An arginine, its long, positively charged side chain rising from a strand lined with leucines, was the most distinctive residue of this site. The target was a Tat pathway signal sequence domain protein from Chromatiaceae, and the binder was a helical miniprotein of 83 residues. Every structure and every verdict on binding here came from computation, not experiment.

Target sequence: MLAMGAGLAPMVSSADGQLGIELNKLEQRGGSCIAYLVFDNATGLAFDALQLELILFDTDGLILRRLTLDAAPIRRDKLSVKLFEVTAMPCGSLGRILVNDLVRCTVAEAPRERCLDKITPSSRMAVELIK

Starting binder: NKPGLEMSPALFRLLVELFLMQLRELAKERGIKVDPELEARAKKMIEEFLKANSRPEEERTEEFFQELYDKGIEAIKAFLAAQ

The two are predicted to dock like this:
């Protein structure tokens, strides 16, 4: 890493980044599947409210569940991990998770919402996380 | 009008397999051998439990799934105690 010094952060420009949401791990805990979501907030903005509507699909593409995840608060320029429990769910049954909508999204300093465009989902698991 | 199958076949199979997994774990903890006949009887009991505790999709909150799981574990424990 390195401070490669390339074009150090001037300004204003289009420096707004994305809020990365990575499905990092699924852990079977009894009857629940625990999802570990890593939030990499490179937007330069704090999220005071962030509620995701998630649609969970099985490995054949059929809908198993619709859930709401409250991920706020999200601090600016910070990496954080949030755990999400899916009750009565074998992790092996999940094929895909869709961030279907942002039920709430409030950004500090400019409480307008163009939040879905700022979200970049990804996954390190065979289970996809998409929008 | 379709018969009221309140769980999709996919969800139903998933929950049956979840509860069979829990049954095997609980039986092991109690020193109970799970042979194929016992497992088949347990599977029937689990299927009947799920049919009796089904709810329309719009009522399937996380609280519903937690309650279903807790009741299912109780049913499995009672089943094993009768063996």
């Amino acid at each position: 890493m390195l401070a490669m010094g390339a074009g150090l952060a001037p300004m204003v420009s289009s420096a707004d980044g994305q809020l990365g949401i990575e499905l990092n791990k699924l852990e079977q805990r009894g009857g629940s599947c625990i999802a570990y979501l890593v939030f990499d907030n490179a937007t330069g903005l704090a999220f005071d409210a962030l509620q995701l509507e998630l649609i969970l699909f099985d490995t054949d593409g059929l809908i198993l569940r619709r859930l709401t995840l409250d991920a706020a608060p999200i601090r600016r320029d910070k990496l954080s991990v949030k755990l999400f429990e899916v009750t009565a769910m074998p992790c092996g049954s999940l094929g895909r998770i869709l961030v279907n909508d942002l039920v709430r999204c409030t950004v500090a300093e400019a409480p307008r919402e163009r939040c879905l465009d700022k979200i970049t989902p990804s996954s390190r698991m065979a289970v996809e996380l998409i929008k | 009008n379709k018969p009221g199958l309140e769980m999709s076949p996919a969800l139903f199979r998933l929950l049956v397999e979840l509860f069979l997994m829990q049954l095997r774990e609980l039986a092991k903890e109690r020193g109970i051998k799970v042979d194929p006949e016992l497992e088949a009887r347990a599977k029937k009991m689990i299927e009947e439990f799920l049919k009796a505790n089904s709810r329309p999709e719009e009522e399937r909150t996380e609280e519903f799934f937690q309650e279903l799981y807790d009741k299912g574990i109780e049913a499995i424990k009672a089943f094993l105690a009768a063996q």

That arginine was Arg65. In the starting model, the binder's first helix placed Leu14 against target Leu64, Pro90 and Ser93, and Leu18 against target Gly31, Ala88 and Pro90. On the binder's third helix, Glu62 formed a salt bridge with target Arg65, Phe65 rested on target Arg65 and Ala88, and Tyr69 lay against target Gly31. Each variant was compared with its parent, the best design up to that point.

The outcome of L18F with F65R was a predicted loss of binding. No reliable pose emerged. Phenylalanine may have been too bulky for the space binder Leu18 occupied, and the new arginine may have been repelled by target Arg65, but the two effects could not be separated.

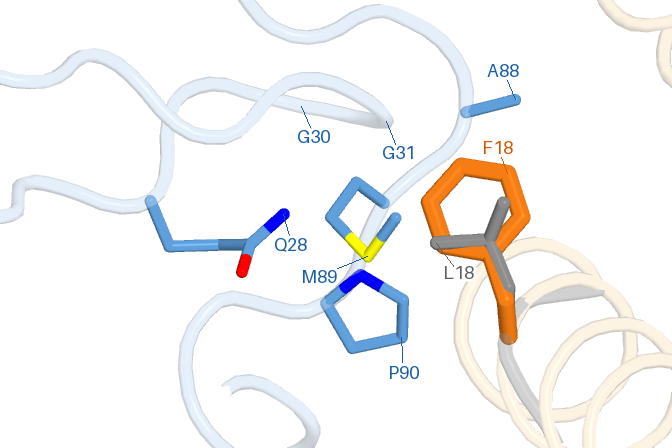
L18F laid onto the parent's pose near target Gly31, Ala88 and Pro90, with the old side chain gray, the new one orange and target residues blue. Only one of the repeated predictions is pictured each time, with dashes for its possible hydrogen bonds; the description keeps to bonds found in a majority of the models.

Next came E62Y with F65L, and the result was a looser predicted binder than the parent. Its placement was uncertain. The mutations removed both the acid and the aromatic ring that had met target Arg65, and either loss could have mattered.

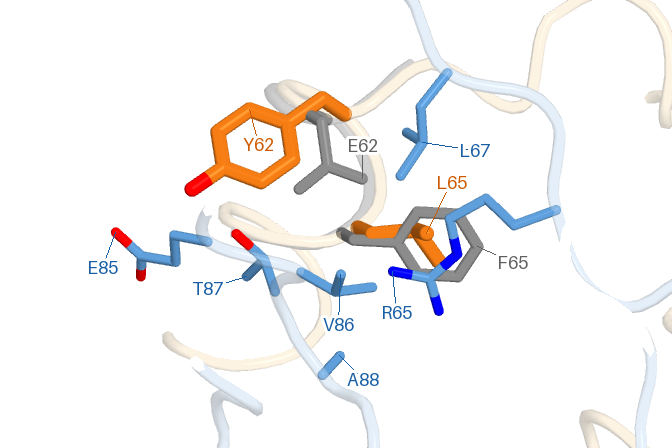
E62Y and F65L laid onto the parent's pose near target Arg65, Leu67 and Thr87.

With F19L, the binder was expected to hold the target less avidly. Binder Phe19, on the first helix, had made no steady target contact, so contacts did not explain why the variant lacked a dependable pose. Perhaps the ring supported the binder's own fold.

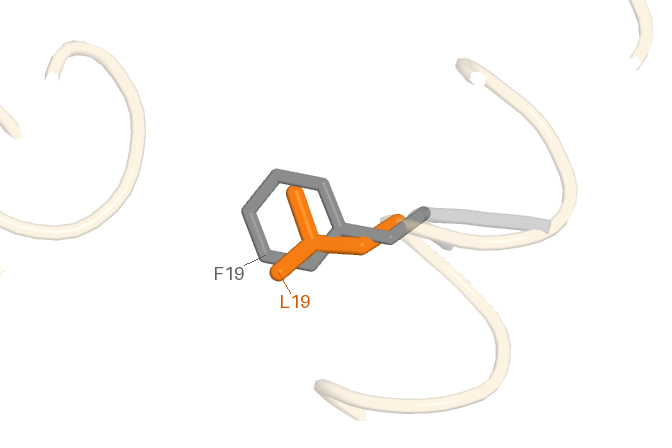
F19L, with no target residue close enough to be drawn.

The variant carrying E62G and F65W showed a drop in predicted affinity. It could not be placed with confidence. Glycine gave up the salt bridge and tends to destabilize helices, while tryptophan needed more room beside target Arg65.

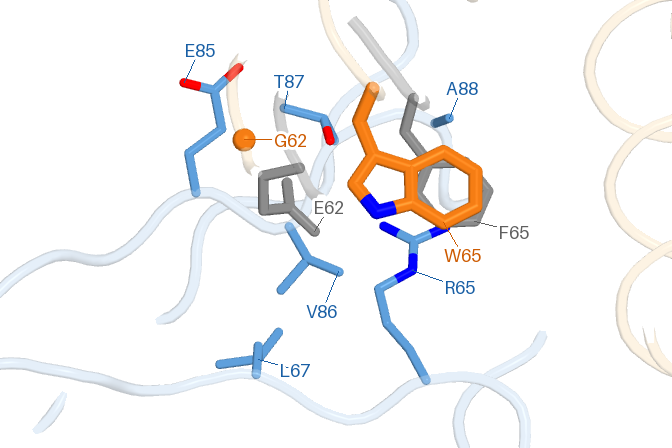
E62G and F65W near target Arg65, Leu67 and Thr87.

Once Q66K and Y69R were introduced, the modelled interaction weakened. Binder Gln66 had only grazed target Thr87, whereas Tyr69 had covered target Gly31. Two flexible cations may have been poor substitutes on this uncharged patch, though no trustworthy pose was available to check.

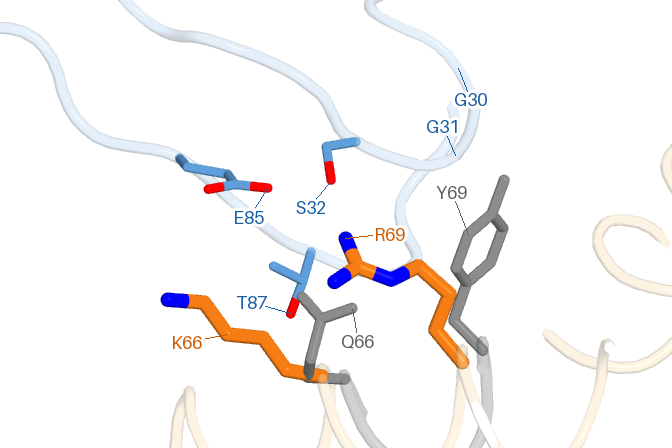
Q66K and Y69R near target Gly31, Ser32 and Thr87.

The A10Y and F65M variant was computed to bind less strongly than the parent. Again the pose was unresolved. Binder Ala10 had sat at the fringe of target Asp58 and Leu62, where a tyrosine might not have fitted, and methionine lacked the flat face that Phe65 had offered target Arg65.

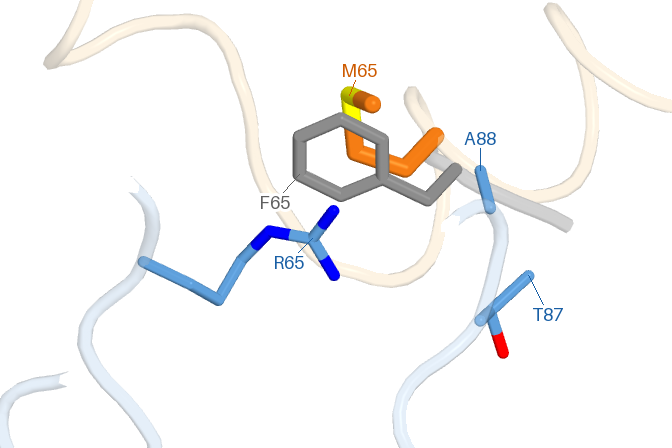
F65M near target Arg65, Thr87 and Ala88.

L18G with L50I brought a predicted gain in binding. Gly18 only brushed the surface that the leucine had packed against, and position 50, on the second helix, made no steady target contact in either form. Binder Leu14 lost target Pro90, but binder Glu17, Phe19 and Met21 gained packing on target Pro90, Ala88 and Gln28, respectively. Removing a side chain may have let the helix settle closer, although L50I could also have contributed. This variant became the parent.

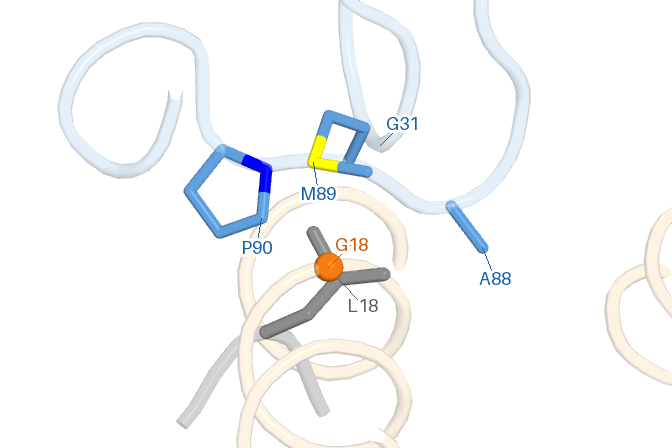
L18G near target Gly31, Ala88, Met89 and Pro90.

M21Q was evaluated next and gave a far looser predicted binder. Binder Met21 had packed on target Gln28 and Pro90, and with glutamine no convincing pose remained. Since the two side chains are similar in length, the methionine's nonpolar character was probably what suited the proline ring.

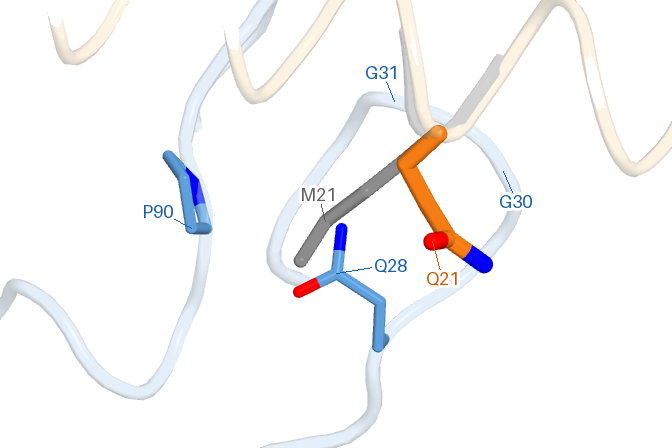
M21Q laid onto the parent's pose near target Gln28 and Pro90.

With L14A, the binder was predicted to bind far more avidly. The leucine had rested on target Leu64 and Ser93, whereas the alanine packed on target Met89. Binder Ala10 gained contact with target Leu62, while binder Glu25 lost its packing on target Gly30. The leucine had probably propped the helix away from the surface. L14A was carried forward.

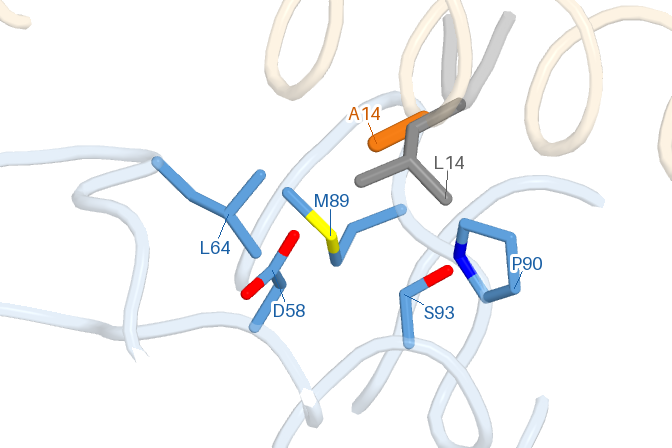
L14A near target Leu64, Met89, Pro90 and Ser93.

For L11V with R13K, predicted affinity rose. Binder Leu11 had leaned on target Arg65, but the shorter valine packed on target Leu64, a natural nonpolar partner. Binder Arg13 had scarcely reached target Asp58, and the lysine made no lasting contact. Binder Glu62 also gained a hydrogen bond to target Thr68. Neither mutation was tested alone, and both entered the parent.

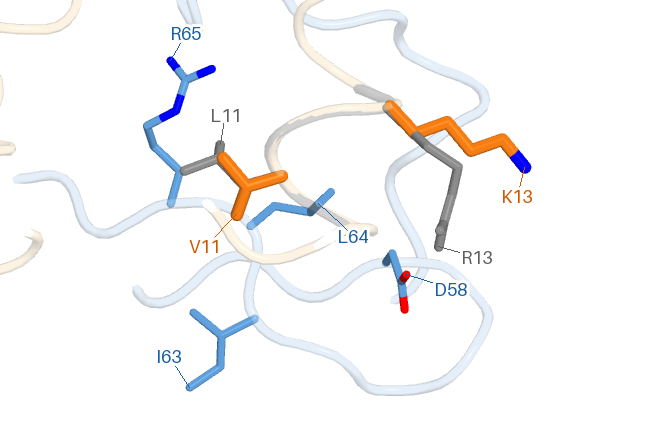
L11V and R13K near target Asp58, Leu64 and Arg65.

Once E62M and F65D were introduced, the computed interaction weakened sharply. No credible pose survived. Methionine could not reproduce the hydrogen bonds from the Glu62 side chain to target Thr68. Aspartate might have seemed a good partner for target Arg65, but its charge did not rescue a variant lacking both those bonds and the phenyl ring.

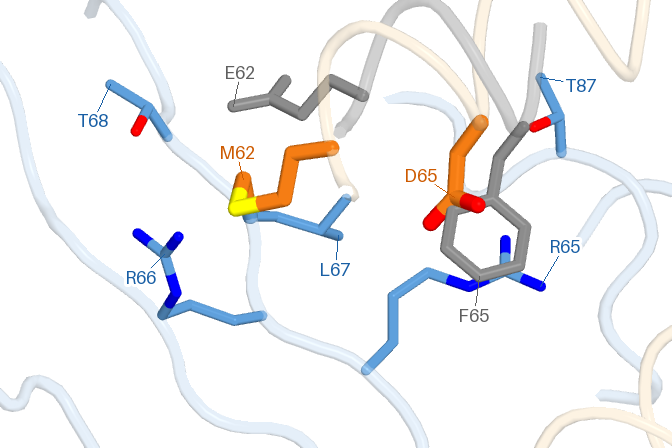
E62M and F65D near target Arg65, Leu67 and Thr68.

The E17R and F65W variant was modelled as binding much less strongly than the parent. Tryptophan still packed on target Arg65, while Arg17 lost the glutamate's light touch on target Pro90. The pose shifted, separating binder Glu62 from target Leu67 and breaking its hydrogen bond to target Thr68, along with that from binder Tyr69 to target Ser32. The larger ring may have displaced the third helix, though E17R could have shared the blame.

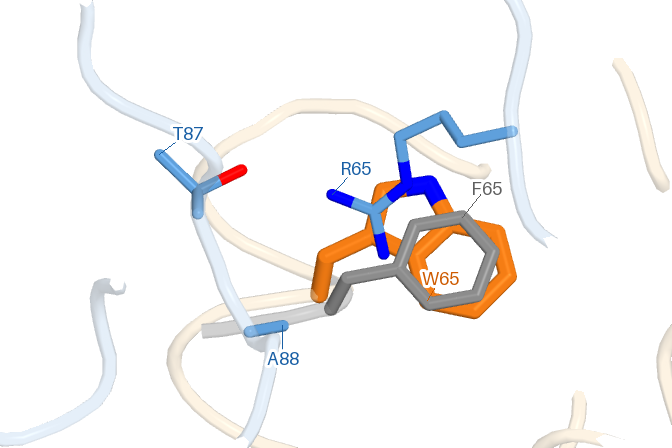
F65W near target Arg65, Thr87 and Ala88, with the old binder laid onto the new pose.

The outcome of F19W with E25K was a loss of predicted binding. Trp19 kept the contact with target Ala88. Lys25 packed on target Gly30 but lacked the backbone hydrogen bond that Glu25 made in this parent, plausibly because lysine cannot accept one. Binder Tyr69 also lost its packing on target Gly31, and binder Glu62 a bond to target Thr68.

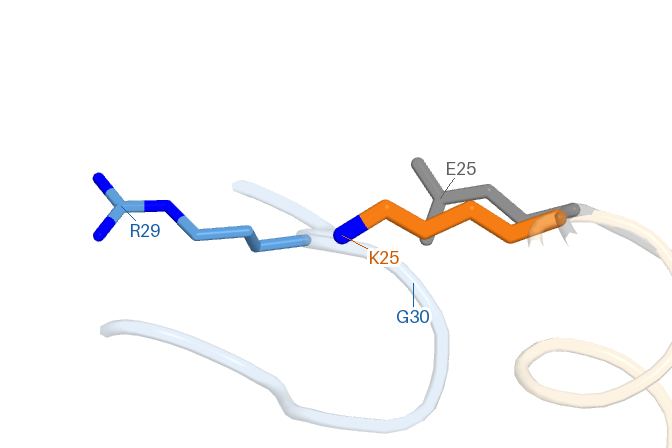
E25K near target Arg29 and Gly30.

Y69A produced a far looser predicted binder than the parent. Binder Tyr69 had packed on target Gly31, Thr87 and Ala88 and hydrogen-bonded to target Ser32 and the Gly31 backbone. Alanine kept none of this, and binder Glu62 lost a bond to target Thr68. Here a large side chain was evidently needed to reach the surface.

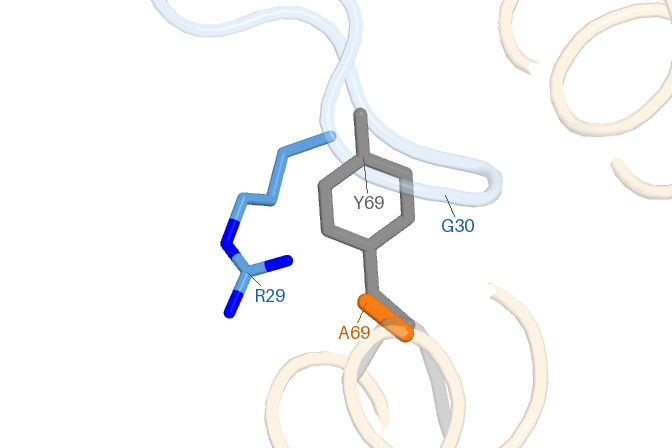
Y69A near target Arg29 and Gly30, with the old binder laid onto the new pose.

With E17Q, the binder was expected to bind much as before. Both side chains only skimmed target Pro90, which suggested that the negative charge did little. The parent was retained.

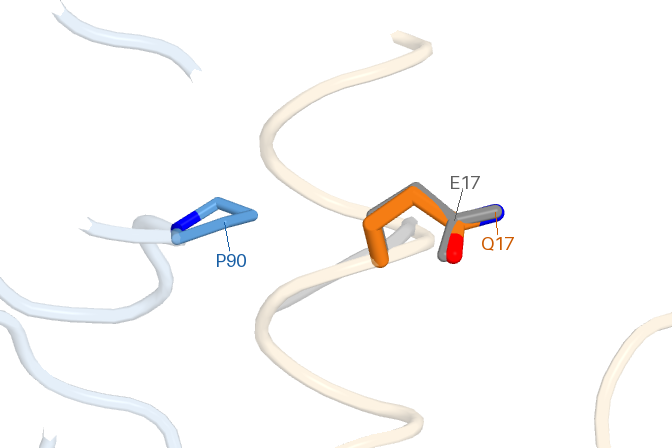
E17Q near target Pro90.

Y69F left predicted affinity about level with the parent's. Phenylalanine preserved the packing on target Gly31, Thr87 and Ala88, while the tyrosine's hydrogen bonds disappeared, as did one from binder Glu62 to target Thr68. Set beside Y69A, this implied that the ring mattered more than the hydroxyl. The parent kept its tyrosine.

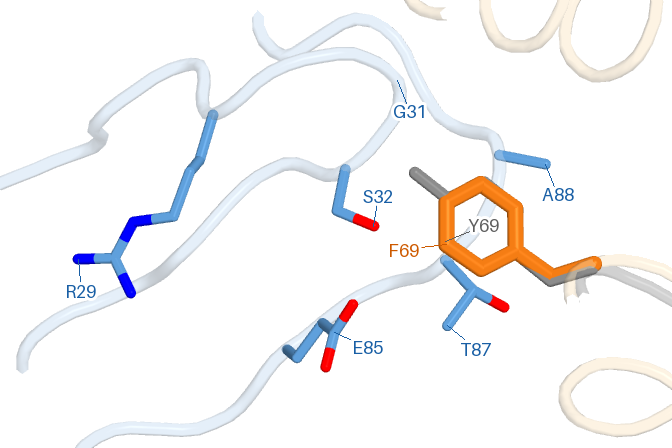
Y69F near target Gly31, Ser32, Thr87 and Ala88.

Once E25D and Y69E were introduced, the modelled interaction became much weaker. The shorter Asp25 no longer reached target Gly30. Glu69 touched target Thr87 and bonded to the target's Ala88 backbone, but left Gly31 without the ring. Binder Gln22 traded its hydrogen bond to target Gly31 for packing, and binder Ala14 and Phe19 lost their contacts. A new polar bond apparently could not offset these losses.

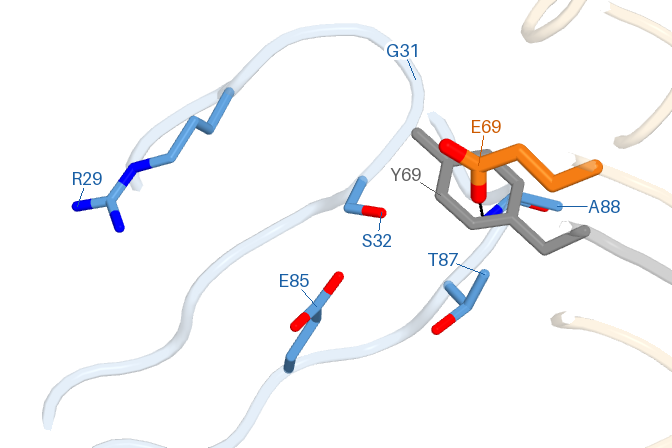
Y69E near target Gly31, Thr87 and Ala88.

The A10L and Y69T variant was predicted to bind far less strongly than the parent. Leu10 lost the alanine's contact with target Leu62, and Thr69 met only target Arg29. In a shifted pose, binder Leu15 and Glu17 gained packing, but binder Val11, Ala14 and Phe19 lost theirs. Added bulk at one end of the interface and a missing ring at the other may both have unseated the binder.

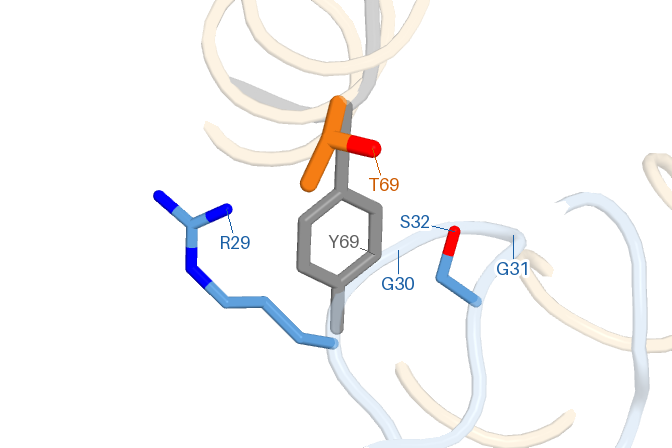
Y69T near target Arg29, Gly31 and Ser32, with the old binder laid onto the new pose.

L15M brought no real change in predicted binding. Binder Leu15 had lightly touched target Arg65 and Ala88, and methionine packed more fully on Ala88. That extra contact gave no evident benefit, and the parent stood.

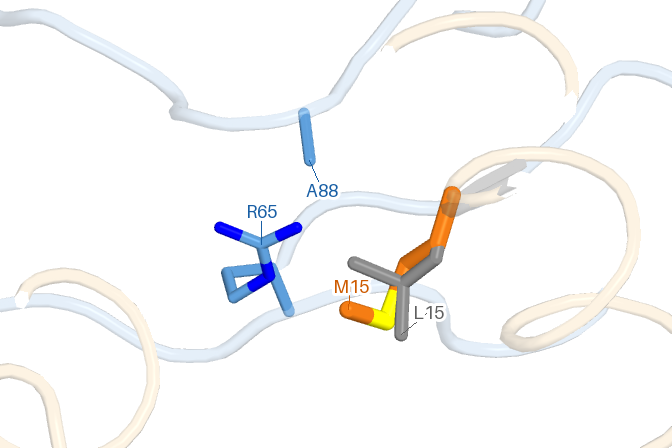
L15M near target Arg65 and Ala88.

The best design overall carried L11V, R13K, L14A, L18G and L50I. It had a confidently modelled interface and was predicted to bind far better than the starting design.

Final binder: NKPGLEMSPAVFKALVEGFLMQLRELAKERGIKVDPELEARAKKMIEEFIKANSRPEEERTEEFFQELYDKGIEAIKAFLAAQ

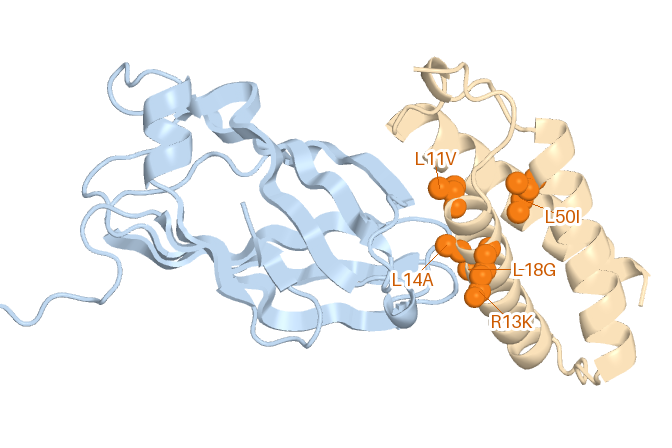
The final complex, with the target pale blue, the binder pale orange and side chains that differ from the start shown as orange spheres.

For this target, the predictions favored small side chains where the binder's first helix crossed target Leu62, Leu64 and Met89: Ala10, Val11 and Ala14, with Gly18 farther along. The evidence was clearest for Ala14, which was tested alone. Larger binder residues belonged around them: Phe19 on target Ala88, nonpolar Met21 on target Gln28 and Pro90, and Gln22 and Glu25 bonding to the backbone of the target's glycine loop.

On the binder's third helix, the predictions favored an aromatic ring at position 69, tyrosine or phenylalanine, over target Gly31, Thr87 and Ala88. They also supported keeping Phe65 against target Arg65 and Glu62 by target Leu67 and Thr68, although those positions were only changed in double mutants. Binder positions 15 and 17 tolerated conservative changes. The choices to avoid were bulk at binder position 14, a polar replacement for Met21, a smaller side chain in place of Phe19, and small or charged substitutes for the rings at 65 and 69.